Mutations in a minibinder against an Actinomycetes deaminase domain protein

The starting design was a helical minibinder of 76 residues, and the models could not seat it with confidence anywhere on its target, a CMP/dCMP-type deaminase domain-containing protein from Actinomycetes. All structures and binding outcomes here were computed, and none was tested by experiment.

Target sequence: MEREQHPEHPERRLLKRHESHVAEQMMERAAELAKDSHARTRHAALLVKDGSLVAWGINGVSLPGEDHCFCKVGEFDNHDRCRTHAEQRAISLGREGDGWRTLQGSQLLYVRLESDDSVRLDEPHYCARCSRLALSLGVQEWVFALSDGLVGYSAADYDRIAQLRW

Starting design: RLPFSYKKALQNAQRKLSAETSEEEADEVVAEESRKQGLSPEEIEEVKRLRRQILQKARSEGKDFQLVAIRFIRHN

The predicted pose of the binder on its target:
């Protein structure tokens, strides 16, 4: 079955019209949730399966006992400055209980806000650790809002790109 | 403030519900998730009431049920 692809970026699948309504609704939810972030750059991630929201995360200062800190190598002494990514929190919530079954075949939708609360339409921030974890848990696709519309990256393509940019 | 077990039951139920879920199915999902948290029958009925309260708030304010639920759980 053929999929619509971005002409200049073959790794980007353009979401079709019949799937766009749910994805747009979820992106609006993500944008509203991201407003709750107290970080300088505000992000939200949603995990969606079969049209239903199964997990979510908002970025911010890492909490005591959070499993992962995605600080840059060499900033290790500055644990008070550690940030937890929105997608990390979404994956952590999605893993609770029967998480591997919940996440199998899911989409991870990601939003970053501009300072004026509009959705930023740049290329996404890539996280090599979260990409590997999401892939291993059966997340099927990452979805972003870009200038050309809503685009999906297969989890494998997203992970490959994230590892190269690490 | 709500007990952690109530919040967990609500969060787990909300993940399995949609705007189109019937009241009967939603009550069953809430009850199942509440039992997983070890809640008594009386506590299960309270969690059901909280879910209905969240839905009513979303409807009265013209807001997305899922967003209202997430914010309610975060703030209580």
């Amino acid at each position: 079955m053929e999929r619509e692809q971005h002409p200049e970026h073959p790794e980007r699948r353009l979401l079709k019209r019949h799937e766009s309504h749910v994805a747009e609704q979820m992106m609006e939810r993500a944008a509203e949730l991201a407003k709750d972030s107290h970080a300088r750059t505000r992000h939200a991630a949603l995990l969606v399966k079969d049209g239903s929201l199964v997990a979510w995360g908002i970025n911010g200062v890492s909490l005591p006992g959070e499993d992962h800190c995605f600080c840059k190598v060499g900033e290790f002494d500055n644990h008070d400055r550690c940030r937890t990514h929105a997608e990390q929190r979404a994956i952590s919530l999605g893993r609770e209980g029967d998480g591997w079954r919940t996440l199998q075949g899911s989409q991870l939708l990601y939003v970053r806000l501009e300072s004026d609360d509009s959705v930023r339409l740049d290329e996404p921030h890539y996280c090599a650790r979260c990409s590997r974890l999401a892939l291993s848990l059966g997340v099927q696709e990452w979805v972003f809002a870009l200038s050309d519309g809503l685009v999906g990256y297969s989890a494998a393509d997203y992970d490959r790109i994230a590892q190269l940019r690490w | 403030r709500l007990p952690f077990s109530y919040k967990k039951a609500l969060q787990n139920a909300q993940r399995k519900l949609s705007a189109e879920t019937s009241e009967e199915e939603a009550d069953e999902v809430v009850a199942e998730e509440s039992r997983k948290q070890g809640l008594s029958p009386e506590e299960i009925e309270e969690v059901k009431r909280l879910r209905r309260q969240i839905l009513q708030k979303a409807r009265s304010e013209g807001k997305d049920f899922q967003l209202v639920a997430i914010r309610f759980i975060r703030h209580n």

Each mutant was made from the best design up to that point, called the parent, and compared with it. All mutations were in the binder.

Against the starting design, Asp64Tyr likely lost on binding. The mutation replaced a small, negatively charged loop residue with a large, neutral aromatic one. Neither design had a dependable placement on the target, so no particular contact could explain the loss. Asp64 stayed.

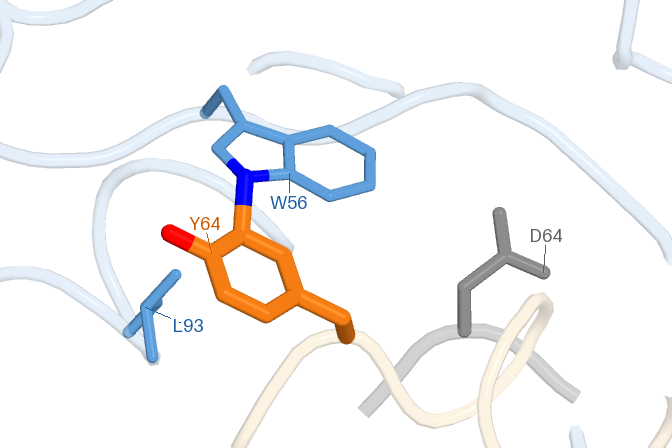
Asp64Tyr near target Trp56 and Leu93, with the parent laid onto the mutant's pose, the old side chain in gray, the new one in orange and target residues in blue. The close-ups each come from a single predicted structure, whose polar contacts are dashed; the description keeps to bonds found in a majority of the models.

With Ile70Arg and Arg74Asp together, predicted binding went down. The pair put a positive charge in place of a hydrophobic side chain on the binder's fourth helix and reversed a charge one turn further along. The placement was uncertain before and after, and the effects of the two mutations could not be separated. Both were dropped.

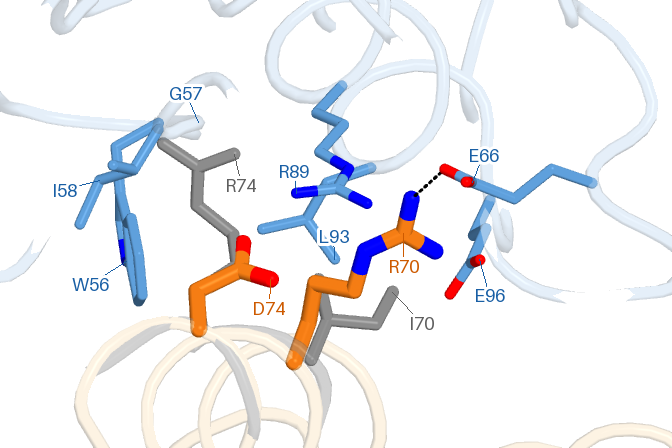
Ile70Arg and Arg74Asp, with the parent laid onto the mutant's pose, among target residues including Trp56, Ile58, Glu66, Arg89, Leu93 and Glu96.

Relative to the parent, Leu67Met with Arg71His seemed to disfavor complex formation in the models. Again on the fourth helix, a branched hydrophobic side chain became a more flexible one, and a long, positive arginine became a shorter, mostly neutral histidine. This mutant also lacked a well-defined position, leaving the cause unknown, and it was set aside.

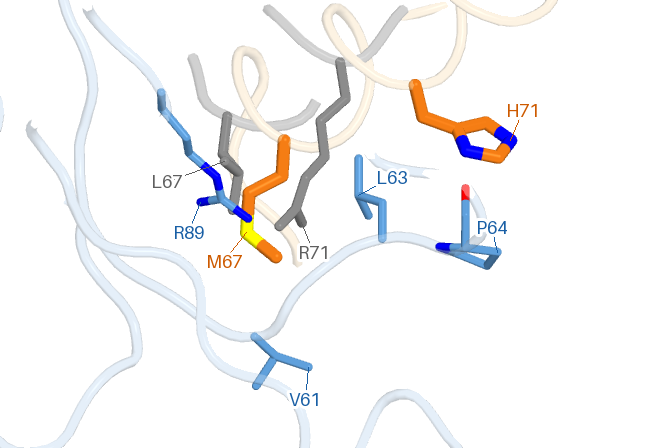
Leu67Met and Arg71His near target Val61, Leu63, Pro64 and Arg89, with the parent laid onto the mutant's pose.

Leu67Thr made for a worse predicted binder. Threonine is smaller and more polar than leucine and is less at home in a helix. Any of these properties might have mattered, but there was no reliable interface from which to judge. Leu67 was retained.

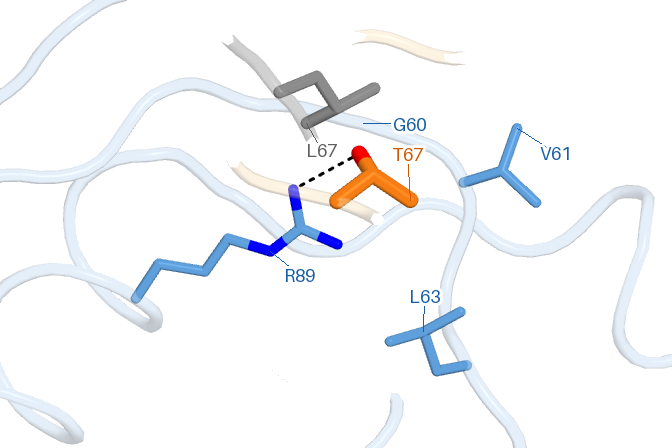
Leu67Thr near target Gly60, Val61, Leu63 and Arg89, with the parent laid onto the mutant's pose.

Owing to Ile70Leu, the complex was predicted to weaken. This mutation preserved size and hydrophobicity and only moved the branch point of the side chain. That suggested shape could matter at position 70, although neither design docked clearly enough to show how. The starting design remained the parent.

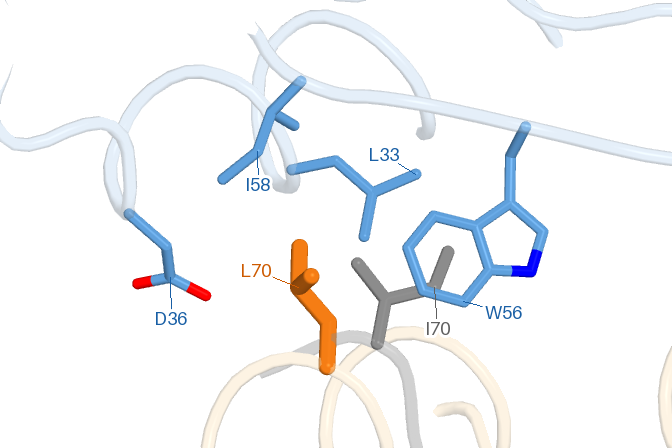
Ile70Leu near target Leu33, Asp36, Trp56 and Ile58, with the parent laid onto the mutant's pose.

Next to the parent, the mutant carrying Gln14Ala and Ile70Phe was expected to bind worse. It trimmed a polar side chain on the binder's first helix to a methyl group and put a bulky ring on the fourth. Its binding mode stayed unresolved, neither mutation could be blamed alone, and neither was kept.

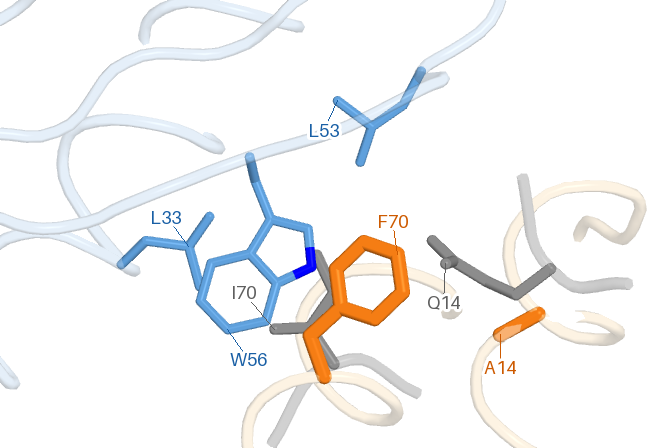
Gln14Ala and Ile70Phe with target Leu33, Leu53 and Trp56.

Against the parent, Gln11Asn with Arg74Ile likely won on binding, and the modeled binder now took up a definite position. On the first helix, Asn11 hydrogen-bonded to the backbone of target Val54 and rested against target Leu93. On the fourth, Ile74 lay against target Asp36, Trp56 and Ile58. A compact hydrophobic side chain plausibly suited that tryptophan and isoleucine better than a charged arginine had, while the shorter amide at position 11 may have had the proper reach for the target backbone. The gain belonged to the pair, since neither was made alone. Both were carried forward in the new parent.

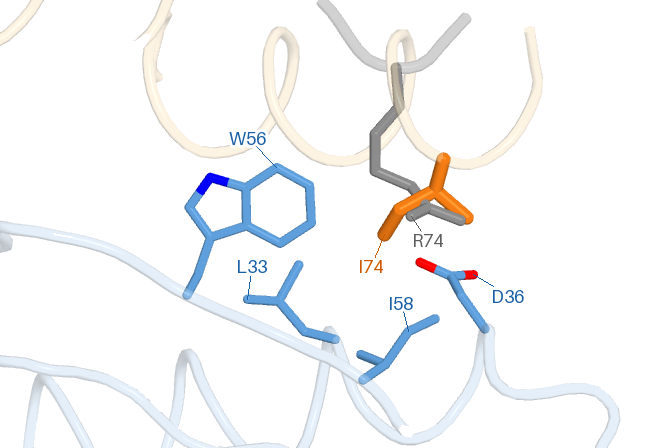
Arg74Ile with target Leu33, Asp36, Trp56 and Ile58.

With Arg71Thr, predicted binding went down sharply. In the parent, Arg71 formed salt bridges with Glu32 and Asp36, which lay about a turn apart on a target helix, and also hydrogen-bonded to the backbone of that glutamate. Threonine had neither the charge nor the length to span these acids, which probably explained why the mutant no longer held a clear position. Arg71 stayed.

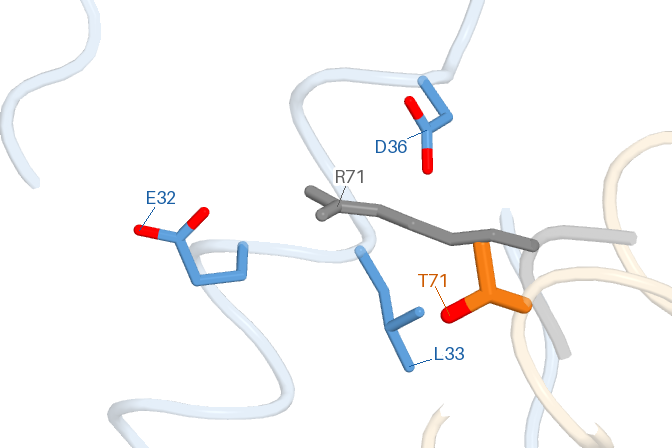
Arg71Thr near target Glu32, Leu33 and Asp36, with the mutant laid onto the parent's pose.

Relative to the parent, Gln14Met with Glu33Gln seemed to strongly disfavor formation of the modeled complex. Neither Gln14 on the binder's first helix nor Glu33 on its second had touched the target consistently, yet the placement became uncertain when both were replaced. The interface contacts did not account for this, and the pair was discarded.

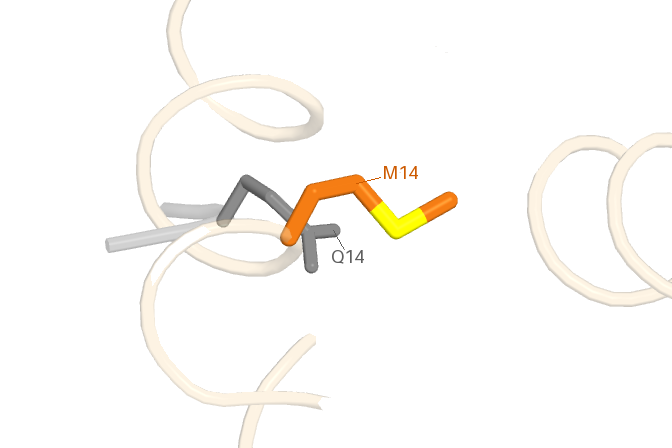
Gln14Met, with no target residue near enough to be drawn.

Arg51Met made for a much better predicted binder. Position 51 lay on the binder's third helix, and neither arginine nor methionine there made lasting contact with the target. Elsewhere, binder Asn11 gained a hydrogen bond to target Trp56. An uncharged, hydrophobic methionine might have helped the binder's helices pack together and so steadied its binding face, but the contacts did not establish such a mechanism. This mutant became the parent, carrying Met51 along with Asn11 and Ile74.

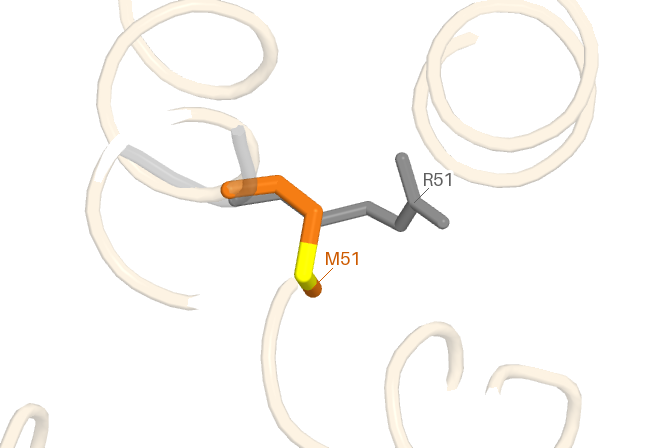
Arg51Met, with no target residue near enough to be drawn.

Owing to Leu67Gly, the complex was predicted to weaken greatly. Leu67 had nestled against target Leu33, whereas glycine lost that contact and only grazed target Arg29. Removing the side chain probably left hydrophobic target surface uncovered, and the flexibility of glycine may also have loosened the fourth helix. The earlier loss with threonine was consistent with a need for a sizable, helix-favoring hydrophobic residue here. The parent kept its leucine.

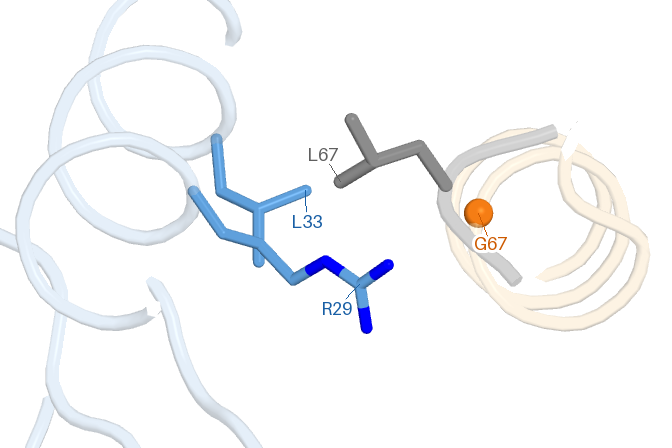
Leu67Gly with target Arg29 and Leu33.

Next to the parent, the mutant with Lys7Leu and His75Tyr was expected to bind worse. On the first helix, Lys7 had only brushed target Leu63 and Leu93, and Leu7 settled against that Leu63. On the fourth, Tyr75 kept the histidine's contact with target Asp36 and added a hydrogen bond to it. Binder Phe4 also gained a main-chain hydrogen bond with the backbone of target Pro64 and a contact with target Glu66. These additions did not explain the loss, and they showed that a richer-looking interface could still fare worse. Neither mutation was retained.

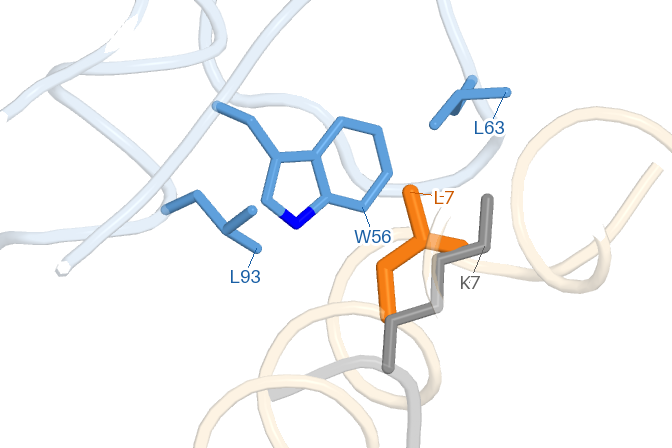
Lys7Leu with target Trp56, Leu63 and Leu93.

Against the parent, Phe4Tyr with His75Phe lost heavily on predicted binding. Phe4 on the first helix had sat against target Ser92 and Leu93, and His75 against target Asp36, but the mutant could not be placed reliably. The added hydroxyl at position 4 may have fitted poorly, or a wholly nonpolar ring at position 75 may have been a poor neighbor for the aspartate. The double mutant could not distinguish these possibilities, and it was dropped.

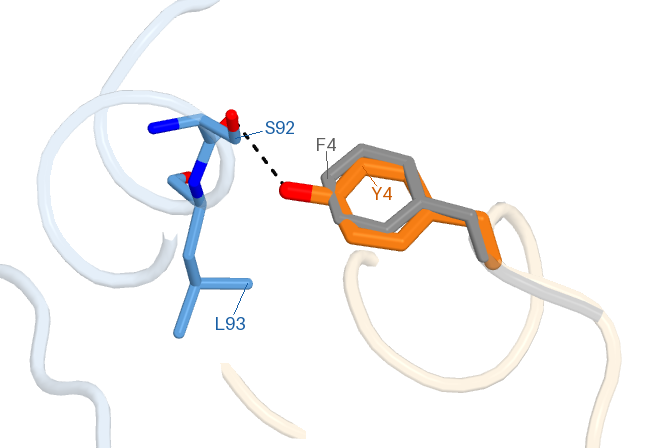
Phe4Tyr with target Ser92 and Leu93.

With Asn11His, computed binding fell steeply. The parent's Asn11 hydrogen-bonded to the backbone of Val54 and to Trp56, both on a target strand, while leaning on target Leu93. With histidine, the binder had no settled position. Histidine can form hydrogen bonds too, but its larger ring probably could not present them in the geometry of the small amide. Asn11 stayed.

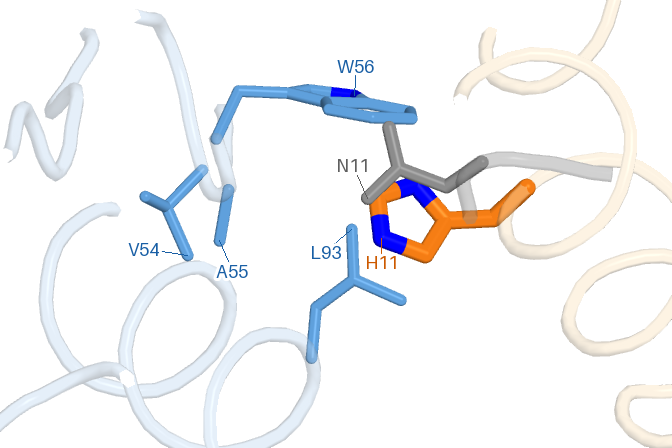
Asn11His with target Val54, Ala55, Trp56 and Leu93.

Relative to the parent, Asn11Val was predicted to disfavor complex formation by a wide margin. Valine is close to asparagine in size, but its side chain could make neither of the hydrogen bonds to the target strand, and the docking again became uncertain. Together with the histidine result, this suggested that position 11 needed both polarity and a compact shape. The parent was unchanged.

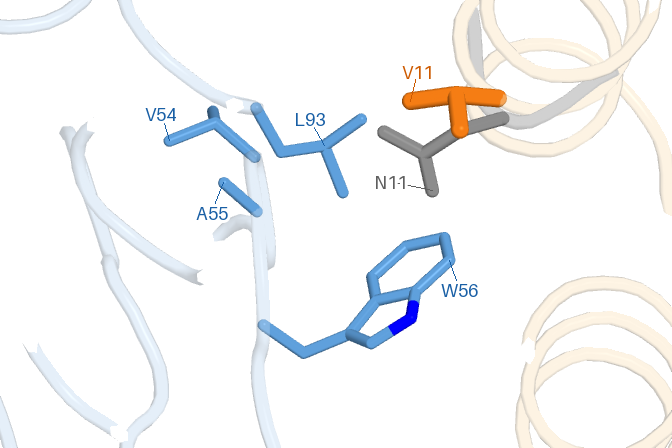
Asn11Val with target Val54, Ala55, Trp56 and Leu93.

Asp64Lys made for a far worse predicted binder. Asp64, in the loop leading into the fourth helix, had formed a salt bridge with target Arg29. Lysine removed that pairing and presumably brought two positive charges together, and the models no longer gave a trustworthy placement. The earlier tyrosine mutant had also lacked the negative charge, though it was made before the binder had a defined interface. Asp64 was kept.

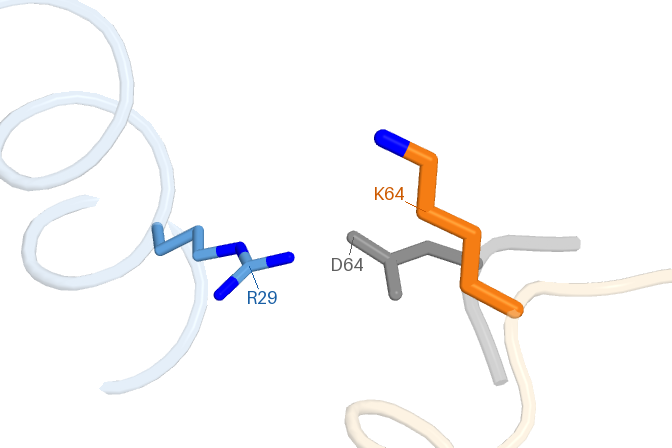
Asp64Lys with target Arg29.

The best design overall carried Gln11Asn, Arg51Met and Arg74Ile. It was predicted to bind far better than the starting design, and its interface was modeled with confidence.

Final design: RLPFSYKKALNNAQRKLSAETSEEEADEVVAEESRKQGLSPEEIEEVKRLMRQILQKARSEGKDFQLVAIRFIIHN

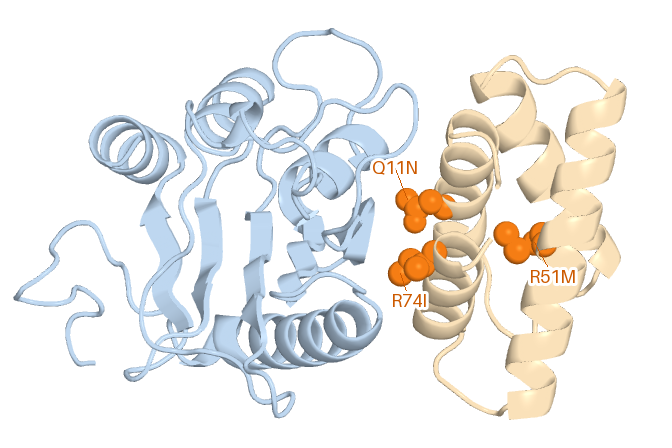
The whole final complex, with the target in pale blue, the binder in pale orange and the side chains introduced by Gln11Asn, Arg51Met and Arg74Ile as orange spheres.

The predictions favored a binder that covered the target's hydrophobic patch at Leu33, Trp56 and Ile58 with branched aliphatic side chains from its fourth helix. Binder Leu67 and Ile70 met target Leu33, and binder Ile70, Ile73 and Ile74 gathered on target Trp56, with Ile74 also reaching target Ile58. Beside this patch, the models favored complementary charges: an acid at binder position 64 for target Arg29, and a long, positive arginine at position 71 for target Glu32 and Asp36. Binder Gln66 added a hydrogen bond to target Arg29, and binder His75 lay against target Asp36.

On the first helix, the predictions favored the small amide of Asn11, which bonded to the target strand at Val54 and Trp56. Around it, binder Phe4 and Lys8 covered target Leu93, Lys8 also hydrogen-bonded to the backbone of target Arg95, and binder Arg15 rested on target Val54. Outside the interface, methionine was strongly preferred to arginine at binder position 51.

The single mutations that the predictions argued against were histidine or valine at position 11, lysine or tyrosine at 64, glycine or threonine at 67, threonine at 71, and even the conservative leucine at 70. Changes at positions 4, 7, 14, 33 and 75 lost only in pairs, so their individual preferences remained open. Contacts alone were an incomplete guide to predicted binding, since a mutant that added them lost ground and a large gain came from a residue with no consistent contact with the target.